# Designing an antibody Fv against acyl carrier protein

The target is acyl carrier protein from Diaphorina citri.

Target sequence: ADEAPPGKPTFNEVTQRVLKVVKAYDKVTADKLTTESHFINDLGLDSLDHVEVIMAMEDEFGFEIPDRDAEKLLHVKDVIRYIADREDVYE

Starting Fv, numbered sequentially along each chain: VH: EVQLVQSGAEVKKPGASVKVSCEASGYTFTDYFMNWVRQATGQGPEWMGWMNPENGETGYAQKFQGRVTLTGDTSISTAYMELSSLRSEDTAVYYCARRARTISKGSKSGLDLWGRGTLVTVSS VL: DIVMTQSPSILSASVGDRVTITCRASQTGISLYAWYQQKPAEAPKLLIYKASTLDSGVPSRFSGSGSGTEFTLTISSLQPDDFGIYYCQQLKGRRMNFGQGTKVEIK

A model of the two together, with the target as the first chain:
Amino acid sequence: ADEAPPGKPTFNEVTQRVLKVVKAYDKVTADKLTTESHFINDLGLDSLDHVEVIMAMEDEFGFEIPDRDAEKLLHVKDVIRYIADREDVYE
Amino acid sequence: EVQLVQSGAEVKKPGASVKVSCEASGYTFTDYFMNWVRQATGQGPEWMGWMNPENGETGYAQKFQGRVTLTGDTSISTAYMELSSLRSEDTAVYYCARRARTISKGSKSGLDLWGRGTLVTVSS
Amino acid sequence: DIVMTQSPSILSASVGDRVTITCRASQTGISLYAWYQQKPAEAPKLLIYKASTLDSGVPSRFSGSGSGTEFTLTISSLQPDDFGIYYCQQLKGRRMNFGQGTKVEIK
């Protein structure tokens, strides 16, 4: 199996960690969760829930997401792409 | 019993340093950020910083940057706050208080457990 | 830095009154809000987090609401045990900002 360089996650690892955070959120139903899911339209989260999920991502990955960037993270895949870009990780 | 037990009151002279300990029990120490908050008599709480016990990362309020050091020892589930170059205006009660590292399932985004506080008096 | 401003500074009310405390943040953003109660010689105690979620063991007469830059704590029927100082608190990233406090006195 391929191993990532020390200190740098793979794209799949970023994906799995993002999905783990979203799945752990109290209101999320695991059956509806995919990387294509829209936080509000597909997962049924309100705007406060969305704030909480974004802040949970900040805690998981250890960096602050500026408000202007956070506003654009509406699908699970948007978060994955944002974090992968931040970590300099590519598909 | 879930609790945070802080070290006892300290009396210090200006220019000295103080190190306050905060021992966690009844929960997994590394699952929570440890925050430090001080409160001078008659004033509101003043946030000083956070420390992640899992990896030792910290963040400090700008007011305390350069004077405060937050550390932890996971082997004894204890957090420490050290404040240097003490002045009379540093006289306050110093609290440790935890916040869940992950804002998710069963966790709270507030400071849900506080120590009883440690009075630090700075006088000549 | 975000400033958290509470009003009123002091609130005097009778047992049974409905009381409301307001907290304003100087800026909106990706933040979560909490309320604490502090009684004399004690540490603050968490009452509400996520603006409106009661912490376990907090009486149902307490409620929180708000969005944007304005948040409120309401006590539907003030009890003698509710005297003390109330603080709002913003969590932004891992940083915290506290309001200056509102003292609630029972007439």

All structures and binding outcomes here are computed predictions, not measurements.

## The light-chain loops and CDR-H3

Problem 1. Light L32 touches target V51, E52 and M55, light L91 touches M55, and light R94 salt-bridges D59. Is light L32F/L91G/R94D predicted to improve on the starting design?

Solution. No, it is a large step backward. No reliable pose emerges, but an aspartate facing target D59 plausibly turns attraction into repulsion.

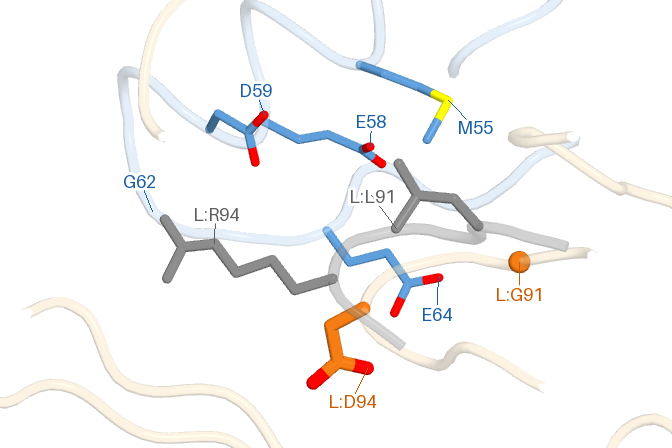
Light R94D/L91G overlaid on the earlier pose near target M55 and D59, with old side chains gray, new ones orange and target residues blue. Each close-up shows one of several predicted models, with close polar atoms joined by dashes; the text follows the consensus of the predictions, so the two can differ.

Problem 2. Heavy R101 grazes target D59, heavy K105 hydrogen-bonds to A24 backbone to backbone, and light I30 contacts V51, I54, M55, D67 and A70. Is heavy R101G/K105R with light I30L worse than the parent sequence, the best design so far?

Solution. Yes, predicted binding is far worse. The pose is uncertain, leaving the cause unexplained.

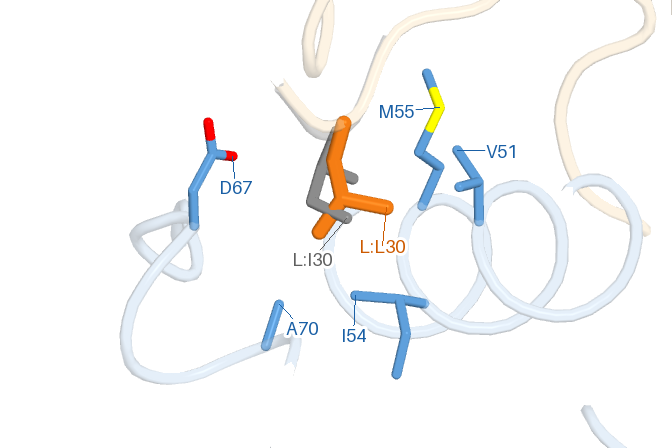
Light I30L among target V51, I54, M55, D67 and A70.

Problem 3. Light T28 only brushes target D67. Make a call on light T28I: keep, cut or indifferent?

Solution. Cut; modelled binding worsens and the pose becomes unreliable. So faint a contact does not explain the loss.

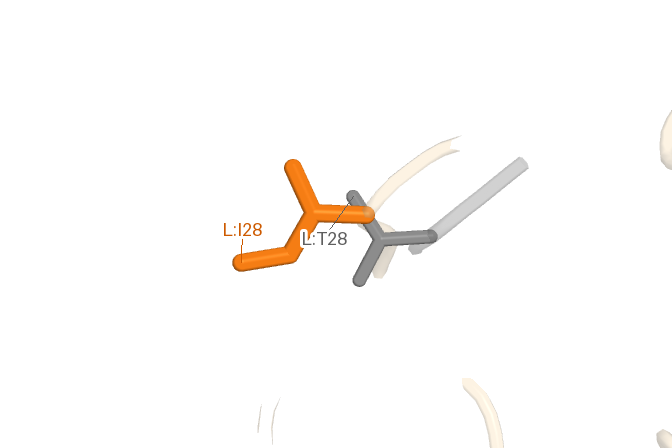
The site of light T28I.

Problem 4. Heavy R101 skims target D59, while light L32 rests on V51, E52 and M55. How does heavy R101P with light L32N look for binding?

Solution. Very poor in the prediction, with no settled pose. Proline may distort the loop, and polar asparagine may suit the greasy target V51 and M55 badly.

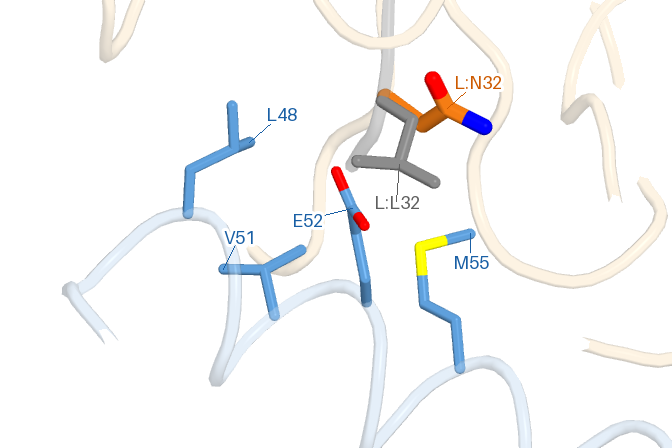
Light L32N overlaid on the earlier pose near target V51, E52 and M55.

## Around target D59 and D67

Problem 5. Heavy F33 lies against target D59, and light G29 grazes D67. Is heavy F33I with light G29L an improvement?

Solution. No, expected binding falls sharply. With no trustworthy pose, losing the aromatic ring and losing glycine's flexibility are both possible causes.

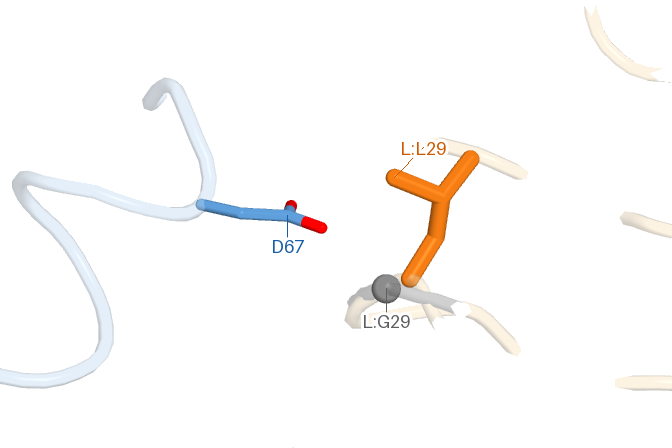
Light G29L beside target D67.

Problem 6. Heavy F33 contacts target D59, and light K92 salt-bridges D67. Is heavy F33N with light K92F worse than the parent sequence?

Solution. Yes, it is predicted to be much worse. Its placement is unresolved, but phenylalanine cannot replace lysine's charge, which may contribute.

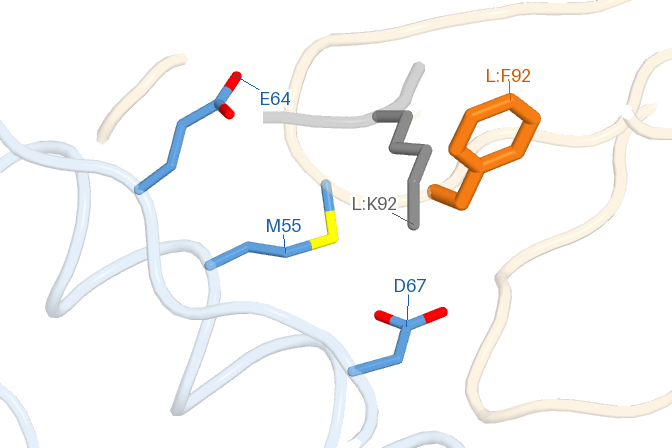
Light K92F near target M55, E64 and D67.

Problem 7. Heavy S104 touches target A24, and light K92 pairs with D67. Heavy S104Q with light K92L: keep, cut or indifferent?

Solution. Cut; computed binding worsens greatly, without a dependable pose. Lost charge is again a suspect, as is glutamine's extra bulk.

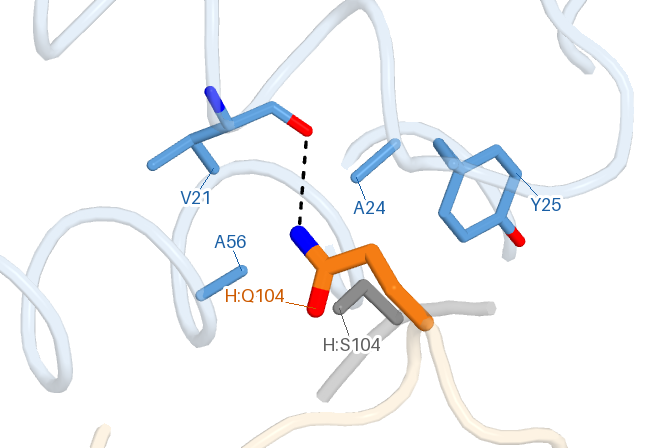
Heavy S104Q near target V21, A24, Y25 and A56.

## CDR-H3 and the target helices

Problem 8. Heavy L111, in CDR-H3, has no lasting target contact. How does heavy L111G look?

Solution. Promising: predicted binding improves, and this becomes the parent sequence. Glycine makes no steady contact either, but heavy T102 now meets target E52, M55 and A56, while heavy I103 leaves M55. The benefit is probably indirect, from the loop settling differently.

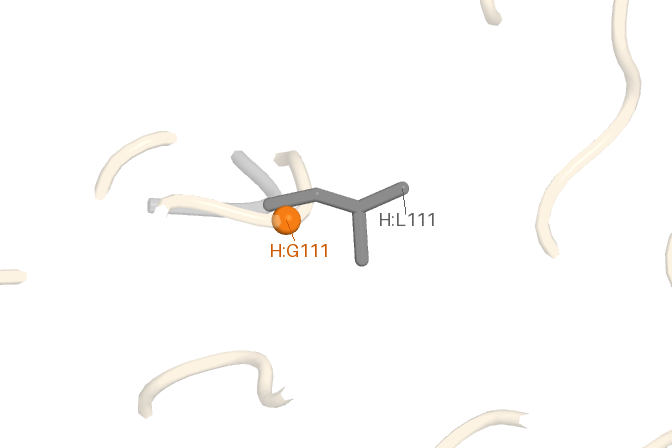
The site of heavy L111G.

Problem 9. Heavy F33 touches target D59, light L32 meets V51, E52 and M55, and light R94 holds D59's side chain and backbone. Is heavy F33D with light L32I/R94K an improvement?

Solution. No, it is a large predicted setback with no clear pose. Aspartate may repel target D59, and lysine may not reproduce arginine's hydrogen bonding.

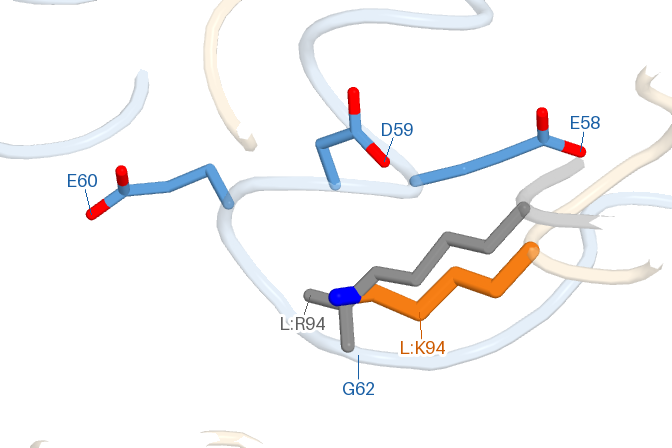
Light R94K near target E58, D59, E60 and G62.

Problem 10. Light I30 contacts target V51, I54, M55 and A70, with a backbone hydrogen bond to D67; light L91 touches M55. Is light I30F/L91R worse than the parent sequence?

Solution. No, modelled binding is better, and both mutations carry forward. Light F30 keeps the hydrogen bond, leaves target M55 and extends its packing to H50, D67 and E71. Light R91 still touches target M55 and adds a salt bridge to D59. The broader ring, the added charge or both may help.

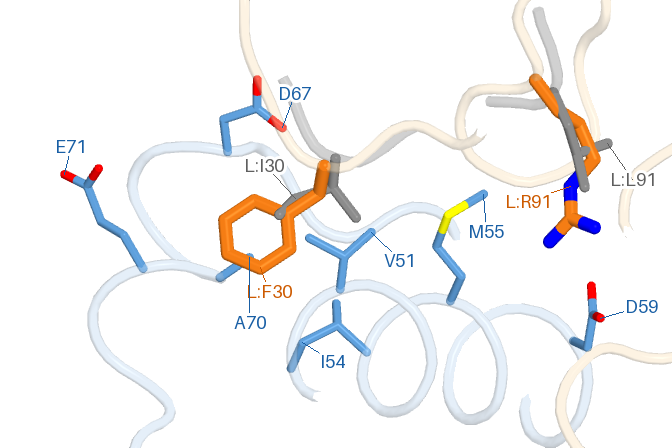
Light I30F/L91R with target V51, I54, M55, D59, D67, A70 and E71.

Problem 11. Light R91 engages target M55 and D59, and light K92 pairs with D67. Light R91F/K92Y: keep, cut or indifferent?

Solution. Cut; expected binding drops steeply and the pose is doubtful. Aromatic rings probably cannot compensate for the salt bridges on this acidic surface.

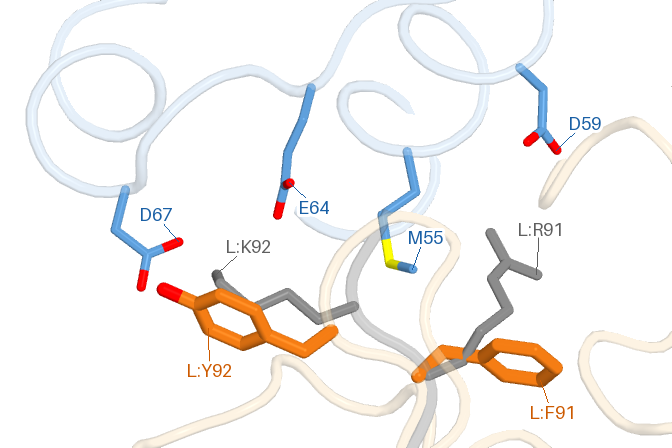
Light R91F/K92Y overlaid on the earlier pose near target M55, D59 and D67.

Problem 12. Heavy E57 grazes target G62, light F30 covers the patch around I54 and A70, and light S31 brushes V51 and M55. How does heavy E57Q with light F30P/S31R look?

Solution. Poor; predicted binding deteriorates. Heavy Q57 still grazes target G62, light R31 salt-bridges D67, and light K92 gains bonds to E58 and the I65 backbone. Light P30, however, reaches only target V51 and D67, so lost packing likely outweighs those gains.

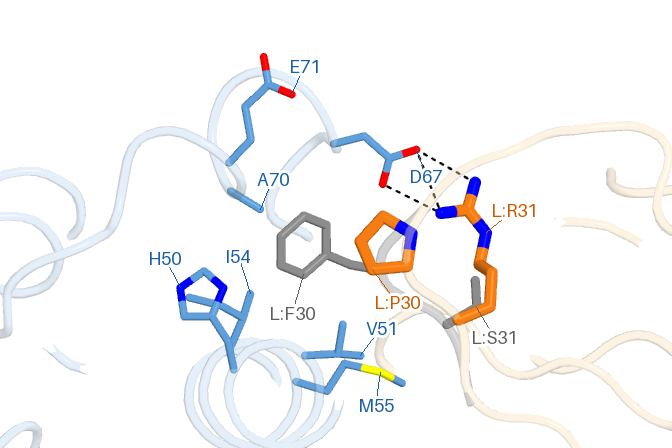
Light F30P/S31R near target H50, V51, I54, D67 and A70.

## Around target E64, A24 and E52

Problem 13. Light G93 skims target M55 and E58, and light R95 brushes E64. Is light G93E/R95Y an improvement?

Solution. No, it is a computed step backward. Light E93 presses against target E58 and E64, suggesting charge repulsion, while light Y95 rests on E64. Light R94 shifts its hydrogen bond from the backbone of target D59 to that of G62, and heavy T102 loses E52 and M55.

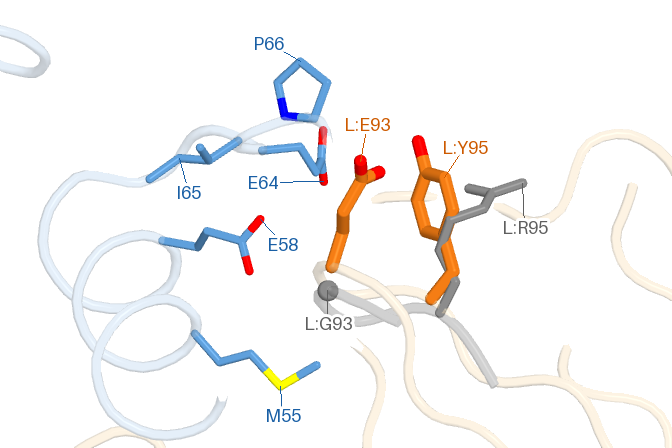
Light G93E/R95Y near target M55, E58 and E64.

Problem 14. Heavy F33 sits against target D59, and light R95 just reaches E64. Is heavy F33Y with light R95G worse than the parent sequence?

Solution. Yes, far worse in the prediction, and no pose is convincing. The added hydroxyl may fit badly, or removing arginine may reduce attraction to the target's acids.

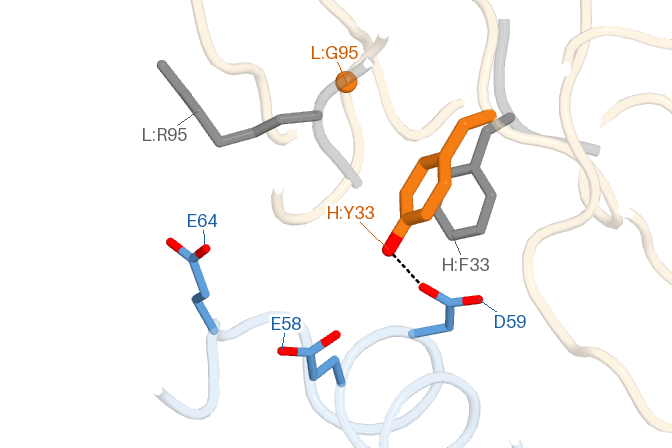
Heavy F33Y and light R95G with target E58, D59 and E64.

Problem 15. Heavy I103 now nestles among target A24, Y25, E52, V53 and A56. Heavy I103Y: keep, cut or indifferent?

Solution. Cut; modelled binding worsens greatly. Tyrosine merely grazes target K20, A24 and E60, and heavy T102 loses E52. This round isolates the mutation, and the ring seems too large for isoleucine's niche.

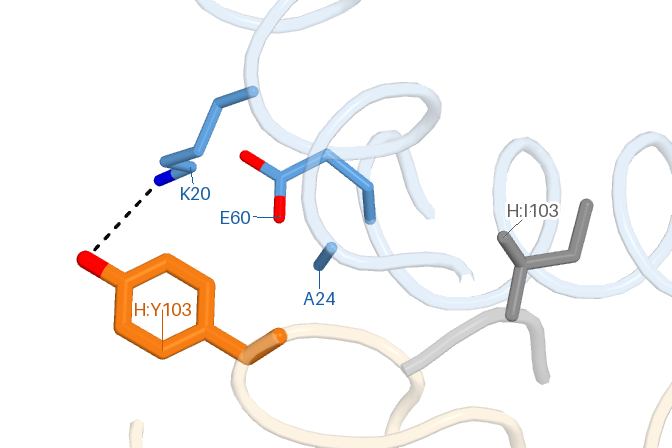
Heavy I103Y near target K20, A24 and E60, with the old binder overlaid on the new pose.

Problem 16. Light S31 brushes target V51 and M55, light A51 has no steady contact, and light G93 skims M55 and E58. How does light S31R/A51H/G93S look?

Solution. Promising: predicted binding improves, and all three join the parent sequence. Light R31 salt-bridges target D67, light H51 meets L48, and light S93 touches E64. Any of these could help, and unlike in round 12, light F30 is retained.

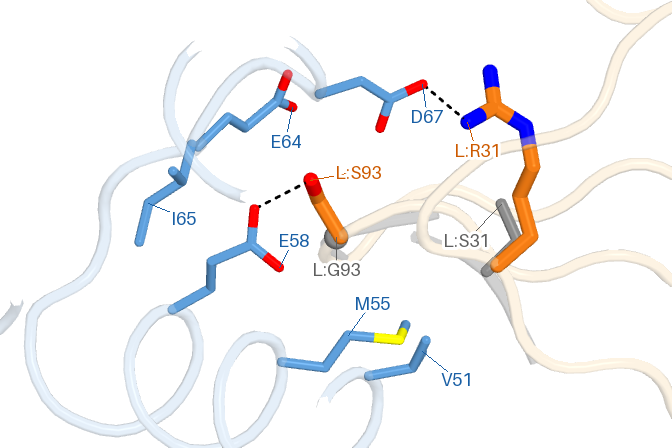
Light S31R/G93S near target V51, M55, E58, E64 and D67.

Problem 17. Heavy S104 now only grazes target A24, and light K50 salt-bridges E52. Is heavy S104G with light K50H an improvement?

Solution. No, expected binding is roughly equal, so the parent sequence stays. Heavy G104 skims target V21, A24 and Y25, and heavy I103 loses A56. Light H50 touches target E52 without the salt bridge, suggesting that bridge is dispensable here.

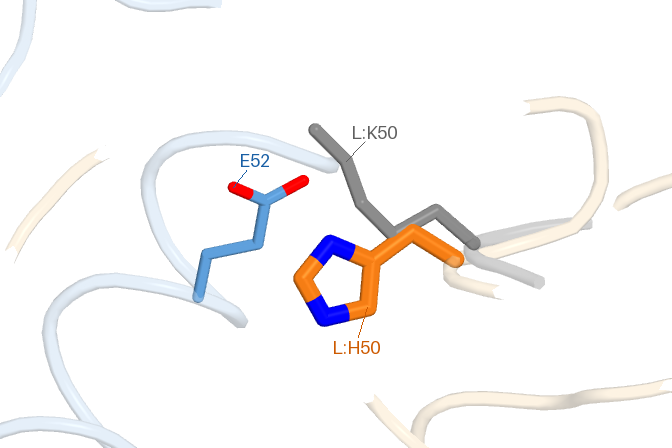
Light K50H beside target E52.

Problem 18. Heavy R101 brushes target D59, heavy T102 now lacks steady contact, and light K50 pairs with E52. Is heavy R101K/T102S with light K50R worse than the parent sequence?

Solution. No, it is predicted to be equivalent, and it is not adopted. The heavy contacts are unchanged. Light R50 bridges target D49 and E52 and hydrogen-bonds to Y25, extra contacts that do not explain the flat result.

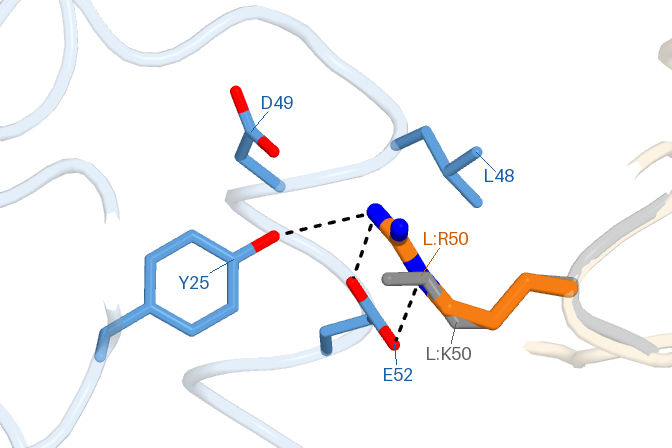
Light K50R with target Y25, L48, D49 and E52.

## The whole interface

The best design carries heavy L111G and light I30F/S31R/A51H/L91R/G93S. It has a confidently modelled interface and is predicted to bind far better than the start.

Final sequence: VH: EVQLVQSGAEVKKPGASVKVSCEASGYTFTDYFMNWVRQATGQGPEWMGWMNPENGETGYAQKFQGRVTLTGDTSISTAYMELSSLRSEDTAVYYCARRARTISKGSKSGGDLWGRGTLVTVSS VL: DIVMTQSPSILSASVGDRVTITCRASQTGFRLYAWYQQKPAEAPKLLIYKHSTLDSGVPSRFSGSGSGTEFTLTISSLQPDDFGIYYCQQRKSRRMNFGQGTKVEIK

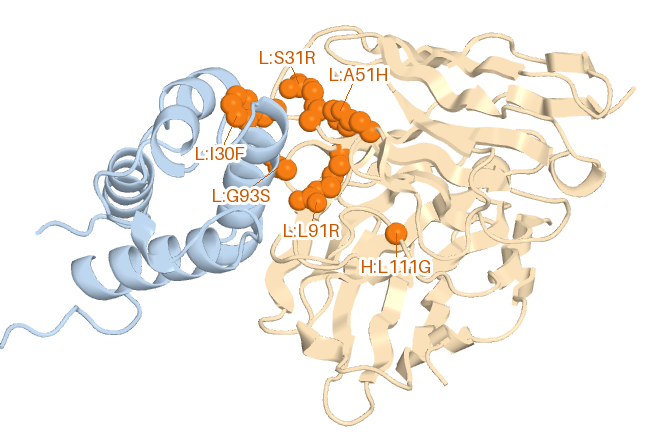
The final complex, with the target pale blue, the binder pale orange and mutated side chains as orange spheres.

The predictions favor positive charge facing the target's acids: heavy R99 and light R91 and R94 at target D59, light R31 and K92 at D67, and light R95 at E64. Charge seems less important at light 50, opposite target E52.

They also favor well-fitted hydrophobic groups: aromatic light F30 over target V51, I54 and A70, light L32 against M55, heavy F33 beside D59, and aliphatic heavy I103 at A56. Glycine at heavy 111 appears to help indirectly.

They argue against acids near target E58, D59 or E64, uncharged replacements at light 92, proline at light 30, isoleucine at light 28 and tyrosine at heavy 103. Only the last two of these were tested alone, so the others remain inferences.